Engineer: The target is a HIRAN domain-containing protein from Cryobacterium, possibly just one domain of it.

Target sequence: MNSHTVPHGIRFGRRATDFPAVVGADVTDRPGASRAPRRGVPASRYLPPQDWDRLLIADAQGLPTLYLAADAGELWLTEPSTGRVVALGNSHLRGLGIWSFWLHNVDQRTIVAREGLLQPGSVVALVREQAHGSGPRGIAVHAATGRPVGHVSPRIAAGLSPLLDGGAGLLAVTLASDPTLARDRPGLVKVIACSPDVIGHLFRRLPQGAPVPLRAHDTVLVA

Starting binder: MSLDLFEDRDEDMIIKLLKSLAKYARRYRRRRARRRGGHGPAIVRALYRKLDRAFRRMVRNYRRR

Predicted complex (target, then binder):
Amino acid sequence: MNSHTVPHGIRFGRRATDFPAVVGADVTDRPGASRAPRRGVPASRYLPPQDWDRLLIADAQGLPTLYLAADAGELWLTEPSTGRVVALGNSHLRGLGIWSFWLHNVDQRTIVAREGLLQPGSVVALVREQAHGSGPRGIAVHAATGRPVGHVSPRIAAGLSPLLDGGAGLLAVTLASDPTLARDRPGLVKVIACSPDVIGHLFRRLPQGAPVPLRAHDTVLVA
Amino acid sequence: MSLDLFEDRDEDMIIKLLKSLAKYARRYRRRRARRRGGHGPAIVRALYRKLDRAFRRMVRNYRRR
């Protein structure tokens, strides 16, 4: 897909209704930044919206510049030049090959609490359901053991189904499943789905001593 | 190259497993698209289990830092 986003003089628009409210952290004192951060995660931890077009980009190989960092028992999509995180509902993620969503119909007591499944970093399979009745075919989610553990929501499934039916190889990994850390939405299990190449790139370790082109302030952000 | 043995070992193993999965996923993705149902053969499921263990170990090790 097209990852070659050239900055234009166009400065419109936000169409984000499905990701958490993100207060522009220390970057702006303007009134347009929310009145006060009231969430459990400080607003300064998140990449501010004015930086999204510039920093939520693909590298020269078309891979997202983000990586996954572990913190507080969860995995966080992190922008390496600022160290700030990106909420899973962020609309730029899909253009980078990152589908993000919460699992639905998870039996939290049995699957998560009793059996200990779906801990952060768990690999899950996306399984197209067979047709039943007159309803649309959904997408079930199975743990790596094969155990059915939940479903993709109908809205996300509608977007993913053509990709899966067309043969796209998506690998899914949980990022958060601790009920005490589910501050964004109901549904305690947060998941990303990407190609295996993108997943592997997100889990890369940033080399010490080697230049990280996307971390350096000298790196051209319009690549 | 990092010398953090606990983190380097897990990352290297994950990268190798993901490369193996990418090769198999391309083949089985095409077959899954033509066939109804199925999660692929036992080899792919075994790779999922290995990746699952490696990812969870890596997350655990980061928490200890």
């Amino acid at each position: 897909m097209n990852s070659h986003t050239v900055p234009h003089g166009i400065r419109f628009g936000r169409r984000a209704t499905d990701f958490p409210a993100v207060v522009g952290a220390d970057v702006t004192d303007r009134p347009g930044a929310s009145r006060a951060p009231r969430r459990g995660v400080p607003a300064s931890r998140y990449l501010p919206p004015q930086d999204w077009d510039r920093l939520l980009i693909a590298d020269a190989q078309g891979l997202p510049t983000l990586y996954l960092a572990a913190d507080a028992g969860e995995l966080w999509l992190t922008e390496p030049s600022t160290g700030r995180v990106v909420a899973l509902g962020n609309s730029h993620l899909r253009g980078l090959g990152i589908w993000s969503f919460w699992l639905h119909n998870v039996d939290q007591r049995t699957i998560v609490a009793r059996e200990g499944l779906l801990q952060p970093g768990s690999v899950v399979a996306l399984v197209r359901e067979q047709a039943h009745g007159s309803g649309p075919r959904g997408i079930a989610v199975h743990a790596a053991t094969g155990r059915p553990v939940g479903h993709v929501s109908p809205r996300i499934a509608a977007g993913l189904s053509p990709l899966l039916d067309g043969g796209a190889g998506l690998l899914a990994v949980t990022l958060a499943s601790d009920p005490t850390l589910a501050r964004d939405r109901p549904g305690l299990v947060k998941v990303i789905a990407c190609s295996p190449d993108v997943i592997g790139h997100l889990f890369r370790r940033l080399p010490q001593g080697a230049p990280v082109p996307l971390r350096a302030h000298d790196t051209v952000l319009v690549a | 190259m990092s010398l953090d043995l606990f983190e380097d070992r897990d990352e290297d193993m994950i990268i190798k497993l993901l490369k193996s999965l990418a090769k198999y996923a391309r083949r089985y993705r095409r077959r899954r698209a033509r066939r109804r149902g199925g999660h692929g053969p036992a080899i792919v499921r075994a790779l999922y289990r290995k990746l699952d263990r490696a990812f969870r170990r890596m997350v655990r090790n980061y928490r200890r830092r």

Analyst: All structures and binding outcomes here are predictions, with no experiments behind them.

Engineer: Is binding diminished by the binder mutation R63->K?

Analyst: No, predicted binding is about the same. Neither side chain holds a steady target contact from this spot on helix 2, though binder D4 loses its salt bridge to target R205. The starting binder remains the working design.

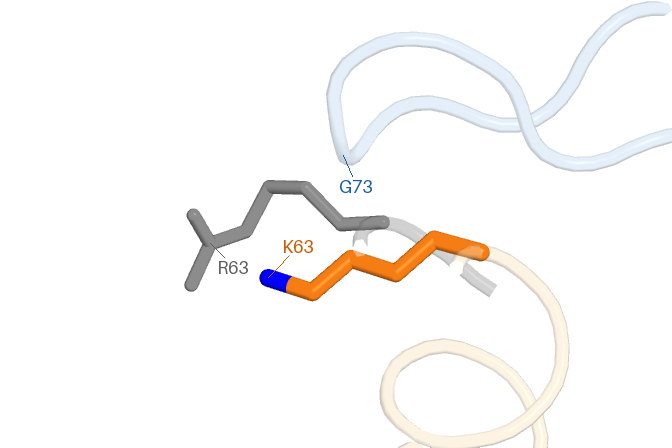
R63->K near target G73, with the old side chain gray, the new one orange and target residues blue. Here and below, any dashes link polar atoms that lie close in one sampled model; the discussion ignores those that don't recur across predictions.

Engineer: Imagine a version differing only by E11->Y. How does its affinity compare?

Analyst: Predicted affinity is higher. On helix 1, E11 forms a salt bridge with target R205, whereas tyrosine packs against target F203 and R204. The binder shifts, and its D4 and D8 also lose their bridges to R205, so aromatic packing seems to outweigh those charge pairs. Y11 joins the working design.

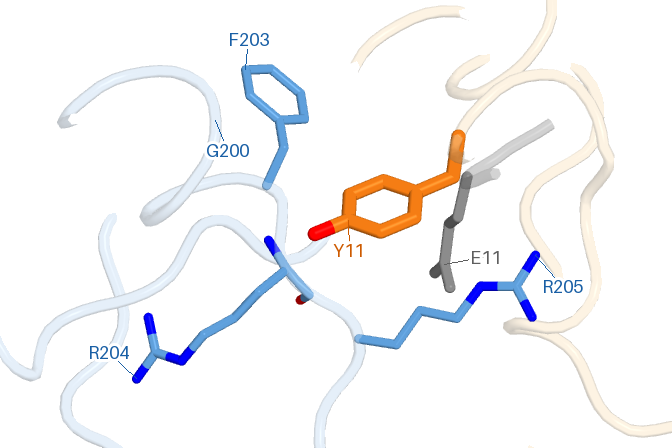
E11->Y with target G200, F203, R204 and R205.

Engineer: How do you rate R56->M?

Analyst: Very harmful to predicted binding. R56, on helix 2, lies against the target loop at G121 and S122. With methionine, no reliable binding arrangement emerges, so there are no new contacts to interpret. The site may prefer a polar side chain. R56 stays.

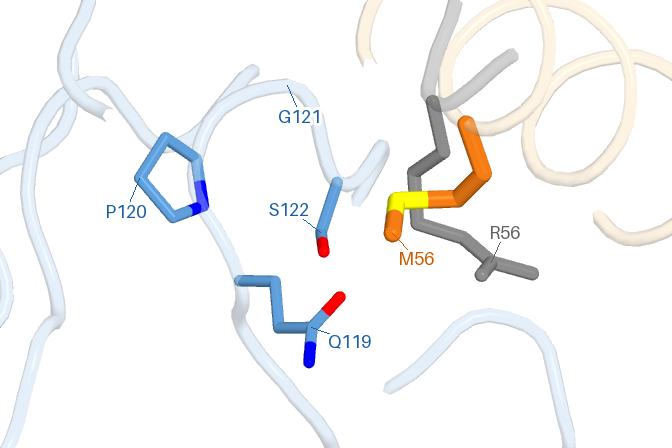
R56->M beside target residues Q119 to S122.

Engineer: Does Y62->R improve binding?

Analyst: Yes, in the prediction. Near the end of helix 2, tyrosine rests on target A70, while arginine hydrogen-bonds to the backbone of target F203. That bond may compensate for approaching the positive target R205, and for binder L18 leaving target I199 as the binder repositions. R62 is carried forward.

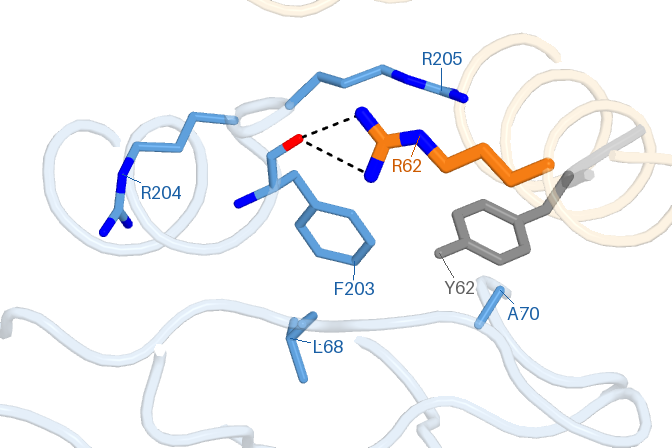
Y62->R with target A70, F203 and R205.

Engineer: Tell me plainly whether L21->I helps or harms.

Analyst: It harms predicted binding severely. On helix 1, leucine grazes target L171 and P196, and isoleucine grazes only L171. The binder moves, bringing its L18 onto target I199 and its L51 onto target V123. Branching next to the backbone may fit poorly here, but the contacts don't explain so large a drop. L21 stays.

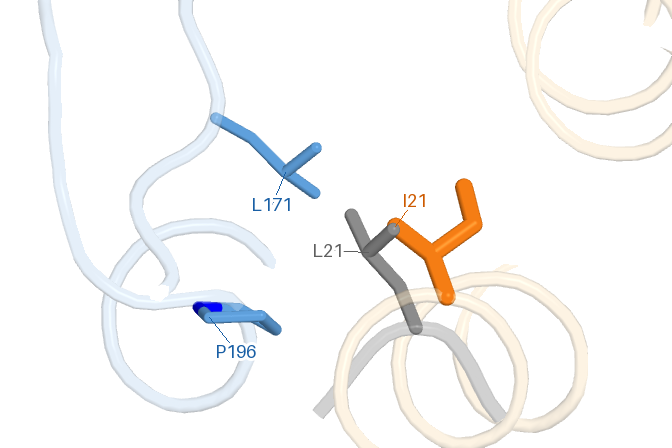
L21->I with target L171 and P196.

Engineer: Is binding diminished in the R63->L variant?

Analyst: No, it is predicted to be enhanced. In the working design, R63 now touches target G73. Leucine covers target A70, G73 and E74, and its nonpolar side chain probably fits this loop edge better. With the accompanying shift, binder D4 regains target R205 and binder V59 meets target G121. L63 is adopted.

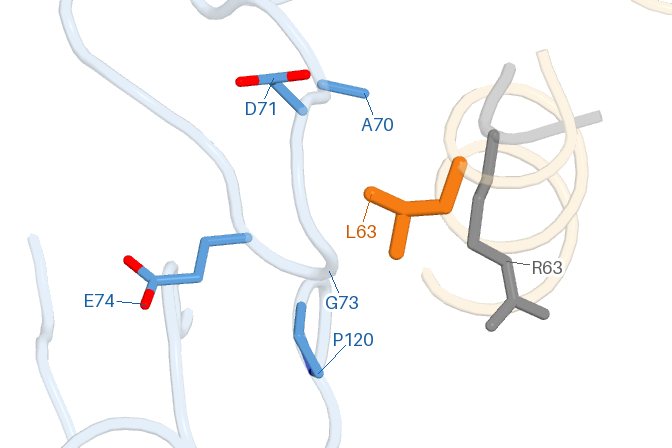
R63->L with target A70, G73 and E74.

Engineer: Suppose the only change is R62->G. What happens to affinity?

Analyst: Modelled affinity falls. Glycine gives up the hydrogen bond to the target's F203 backbone and only brushes target A70, and binder D4 loses its salt bridge. That suggests arginine contributes something itself, though glycine may also loosen the helix. R62 stays.

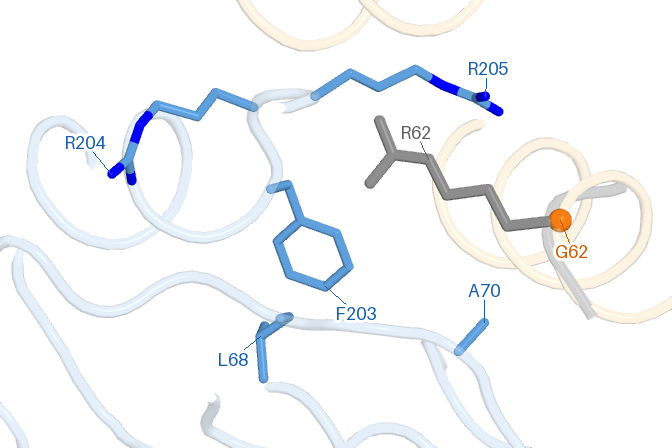
R62->G with target A70, F203 and R205.

Engineer: What is your rating of R29->A?

Analyst: Most likely neutral for predicted binding. R29, on helix 1, leans on target G167, while alanine makes no lasting contact. That touch appears dispensable, but with nothing gained, the working design keeps R29.

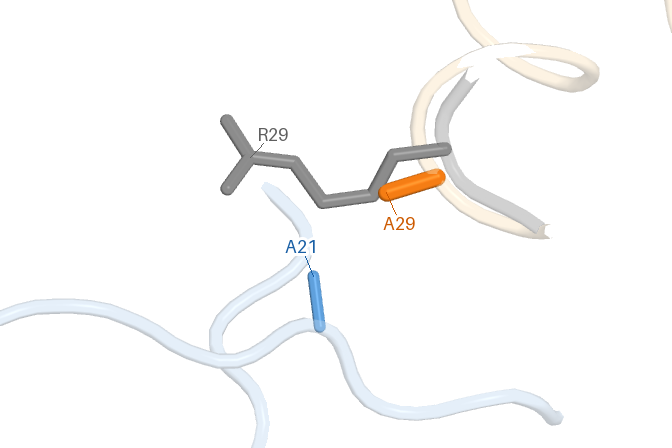
R29->A with target A21, the old binder overlaid on the new pose.

Engineer: Does L63->M improve binding?

Analyst: No, it is predicted to be roughly neutral. Methionine keeps leucine's contacts and extends to target L75 and P120, while binder D4 loses its bridge to target R205. Either nonpolar side chain seems to serve, and L63 remains.

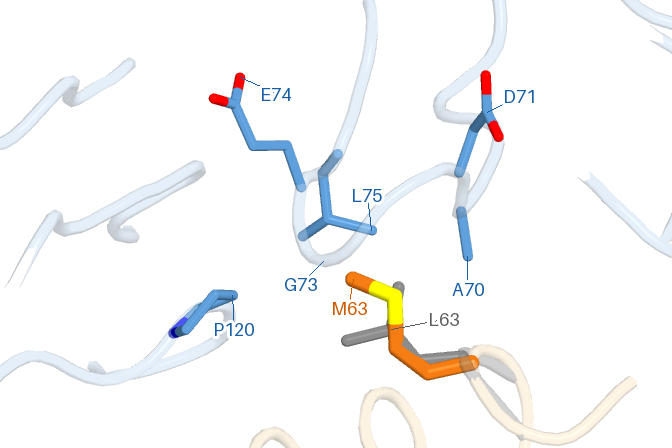
L63->M with target A70, G73, E74, L75 and P120.

Engineer: Do D8->S, I15->L and R56->Q together help or harm?

Analyst: Neither, really, as computed. Serine drops D8's faint contact with target R205, leucine sits on target G200 as isoleucine does, and glutamine preserves the packing on target S122. Binder R29 gains a hydrogen bond to the target's G167 backbone. Tolerance of glutamine fits a polar preference at 56, though it isn't tested alone. None is kept.

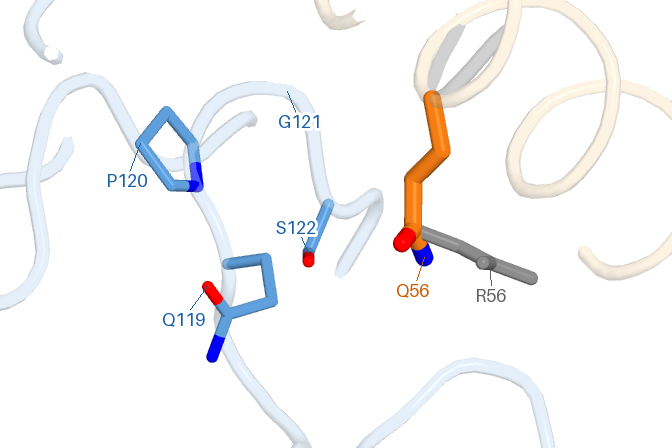
R56->Q beside target residues Q119 to S122.

Engineer: Is binding diminished with E7->A, L18->M and R62->N?

Analyst: Yes, predicted binding is greatly diminished. Alanine removes E7's salt bridge to target R205, methionine trades target P196 for L171 and I199, and asparagine loses the bond to the target's F203 backbone. The binder shifts, gaining contacts through its F6 and D8 but losing some through its Y48 and R49. Losing R62 plausibly contributes, given the glycine result, but the mutations can't be separated. All are discarded.

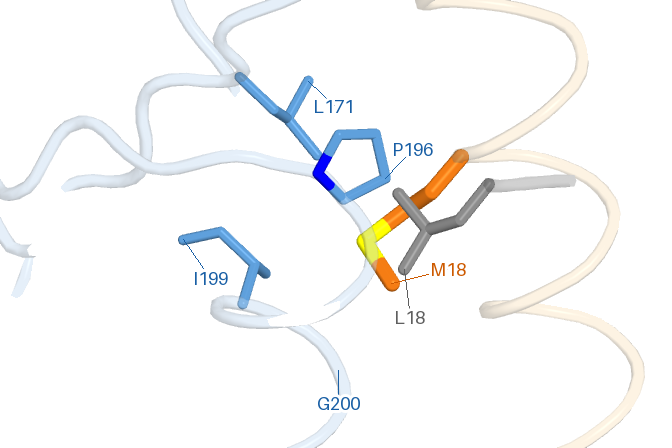
L18->M with target L171, P196 and I199.

Engineer: Picture a version with just L63->E. How does it compare?

Analyst: Its expected affinity is far lower. Glutamate hydrogen-bonds to the target backbone at D71, A72 and G73, but replaces leucine's packing and puts a negative charge beside target D71. Binder V59 also leaves target G121. Repulsion and lost nonpolar contact probably outweigh the new bonds. L63 stays.

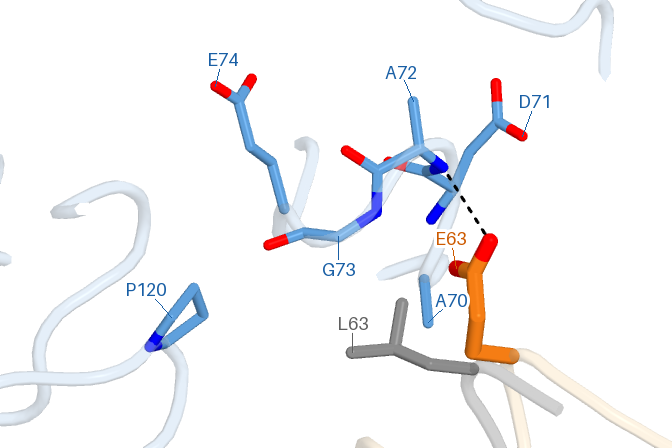
L63->E with target D71, A72 and G73.

Engineer: Rate the combination E7->D, D52->S and F55->A.

Analyst: Very harmful, by prediction. The shorter D7 loses target R205. On helix 2, S52 retains the hydrogen bond to the target's V123 backbone but trades packing on V123 and A144 for S122. F55 spans target V123, I199 and F203, whereas alanine touches only G121. Emptying that hydrophobic patch is my main suspect, although this round doesn't isolate it. The working design is unchanged.

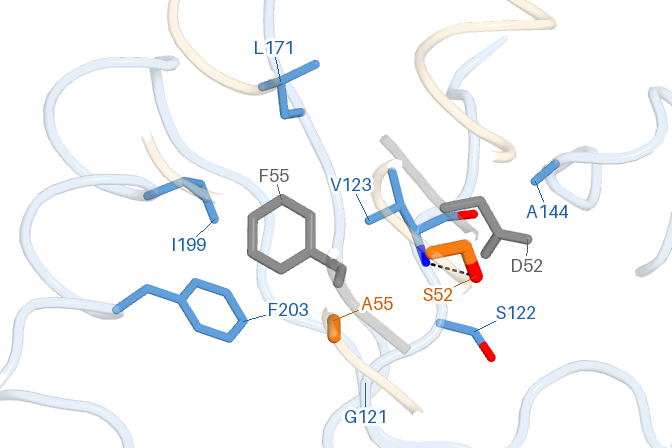
D52->S and F55->A with target V123, A144, I199 and F203.

Engineer: Do E7->D, L21->F and A25->M improve binding?

Analyst: Yes, predicted binding improves. This time D7 keeps the salt bridge to target R205, and binder D8 forms one too. Phenylalanine packs on target P196 as well as L171, and methionine reaches target G169, where A25 has no steady contact. Larger nonpolar side chains may fill the space beside helix 1, but the credit belongs to the set. All three enter the working design.

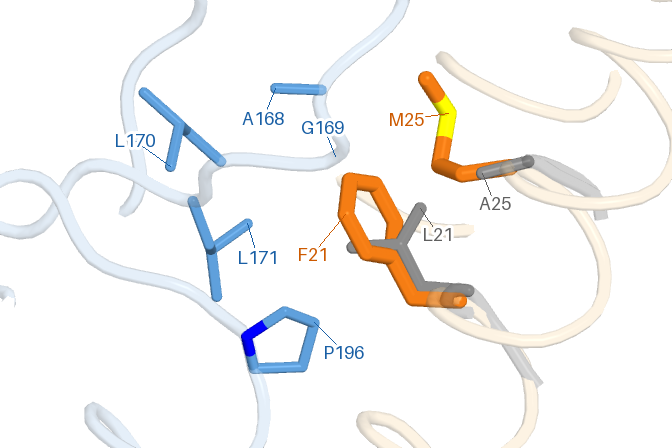
L21->F and A25->M with target G169, L171 and P196.

Engineer: Plainly, do I15->L, R45->M and D52->S help or harm?

Analyst: Neither, as modelled. Leucine has a lighter touch on target G200 than isoleucine. On helix 2, methionine packs on target A144, which R45 only skims, while serine lets go of A144 and keeps the bond to the target's V123 backbone. These small exchanges may cancel out. None is carried forward.

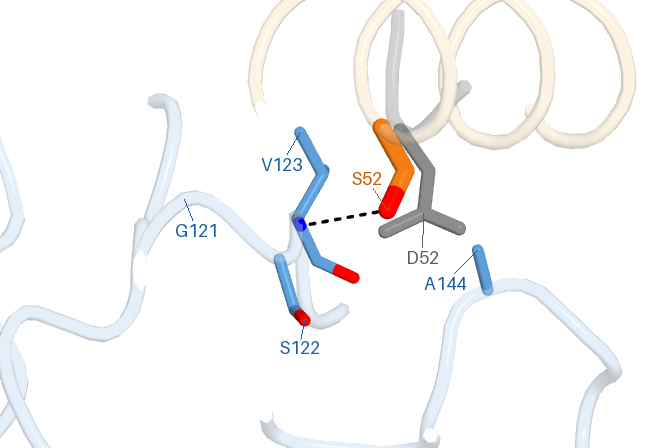
D52->S, one of this round's mutations, with target S122, V123 and A144.

Engineer: Is binding diminished by D52->S alone?

Analyst: No, predicted binding is essentially unchanged. Serine again holds target V123, including the backbone hydrogen bond, and gives up A144. Aspartate's charge therefore seems unnecessary, which points further toward F55->A in the earlier large drop. D52 stays.

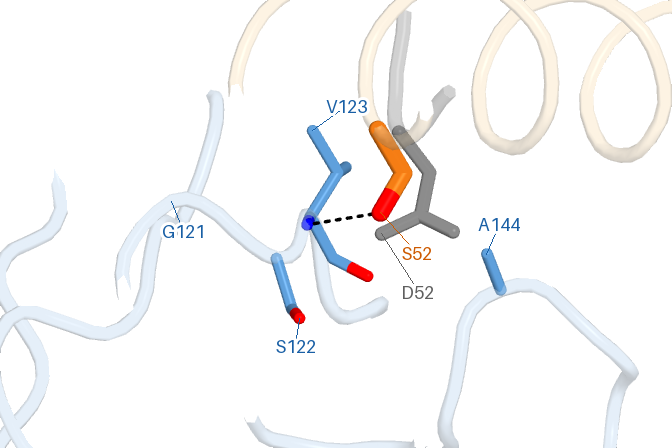
D52->S alone, with target S122, V123 and A144.

Engineer: Which design is best overall?

Analyst: The working design carrying E7->D, E11->Y, L21->F, A25->M, Y62->R and R63->L. It is predicted to bind far better than the starting binder, and its modelled interface is confident.

Final binder: MSLDLFDDRDYDMIIKLLKSFAKYMRRYRRRRARRRGGHGPAIVRALYRKLDRAFRRMVRNRLRR

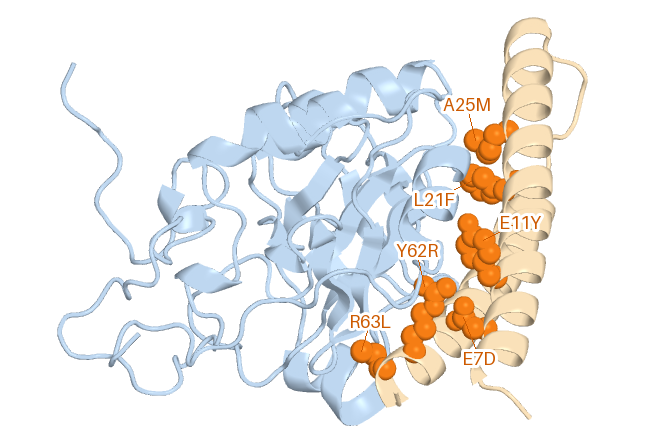
The final complex, with the target pale blue, the binder pale orange and side chains that differ from the start as orange spheres.

Engineer: What does this target want from a binder?

Analyst: The predictions favor hydrophobic coverage from both helices. On helix 1, that means an aromatic residue at 11 against target G200, F203 and R204, with L18, F21 and M25 along target I199, P196, L171 and G169. F21 and M25 have support only as part of a combination. On helix 2, Y48, F55, M58 and V59 cover target V123, I199, F203 and P120, and leucine or methionine at 63 suits the edge around target A70 and G73.

Among polar contacts, they favor arginine at 62 for the target's F203 backbone, aspartate or serine at 52 for its V123 backbone, and arginine or perhaps glutamine at 56. Acidic binder residues 4, 7 and 8 pair with target R205, though individual bridges appear expendable.

They disfavor isoleucine at 21, methionine at 56, glycine at 62, glutamate at 63 beside target D71 and, less certainly, shrinking F55.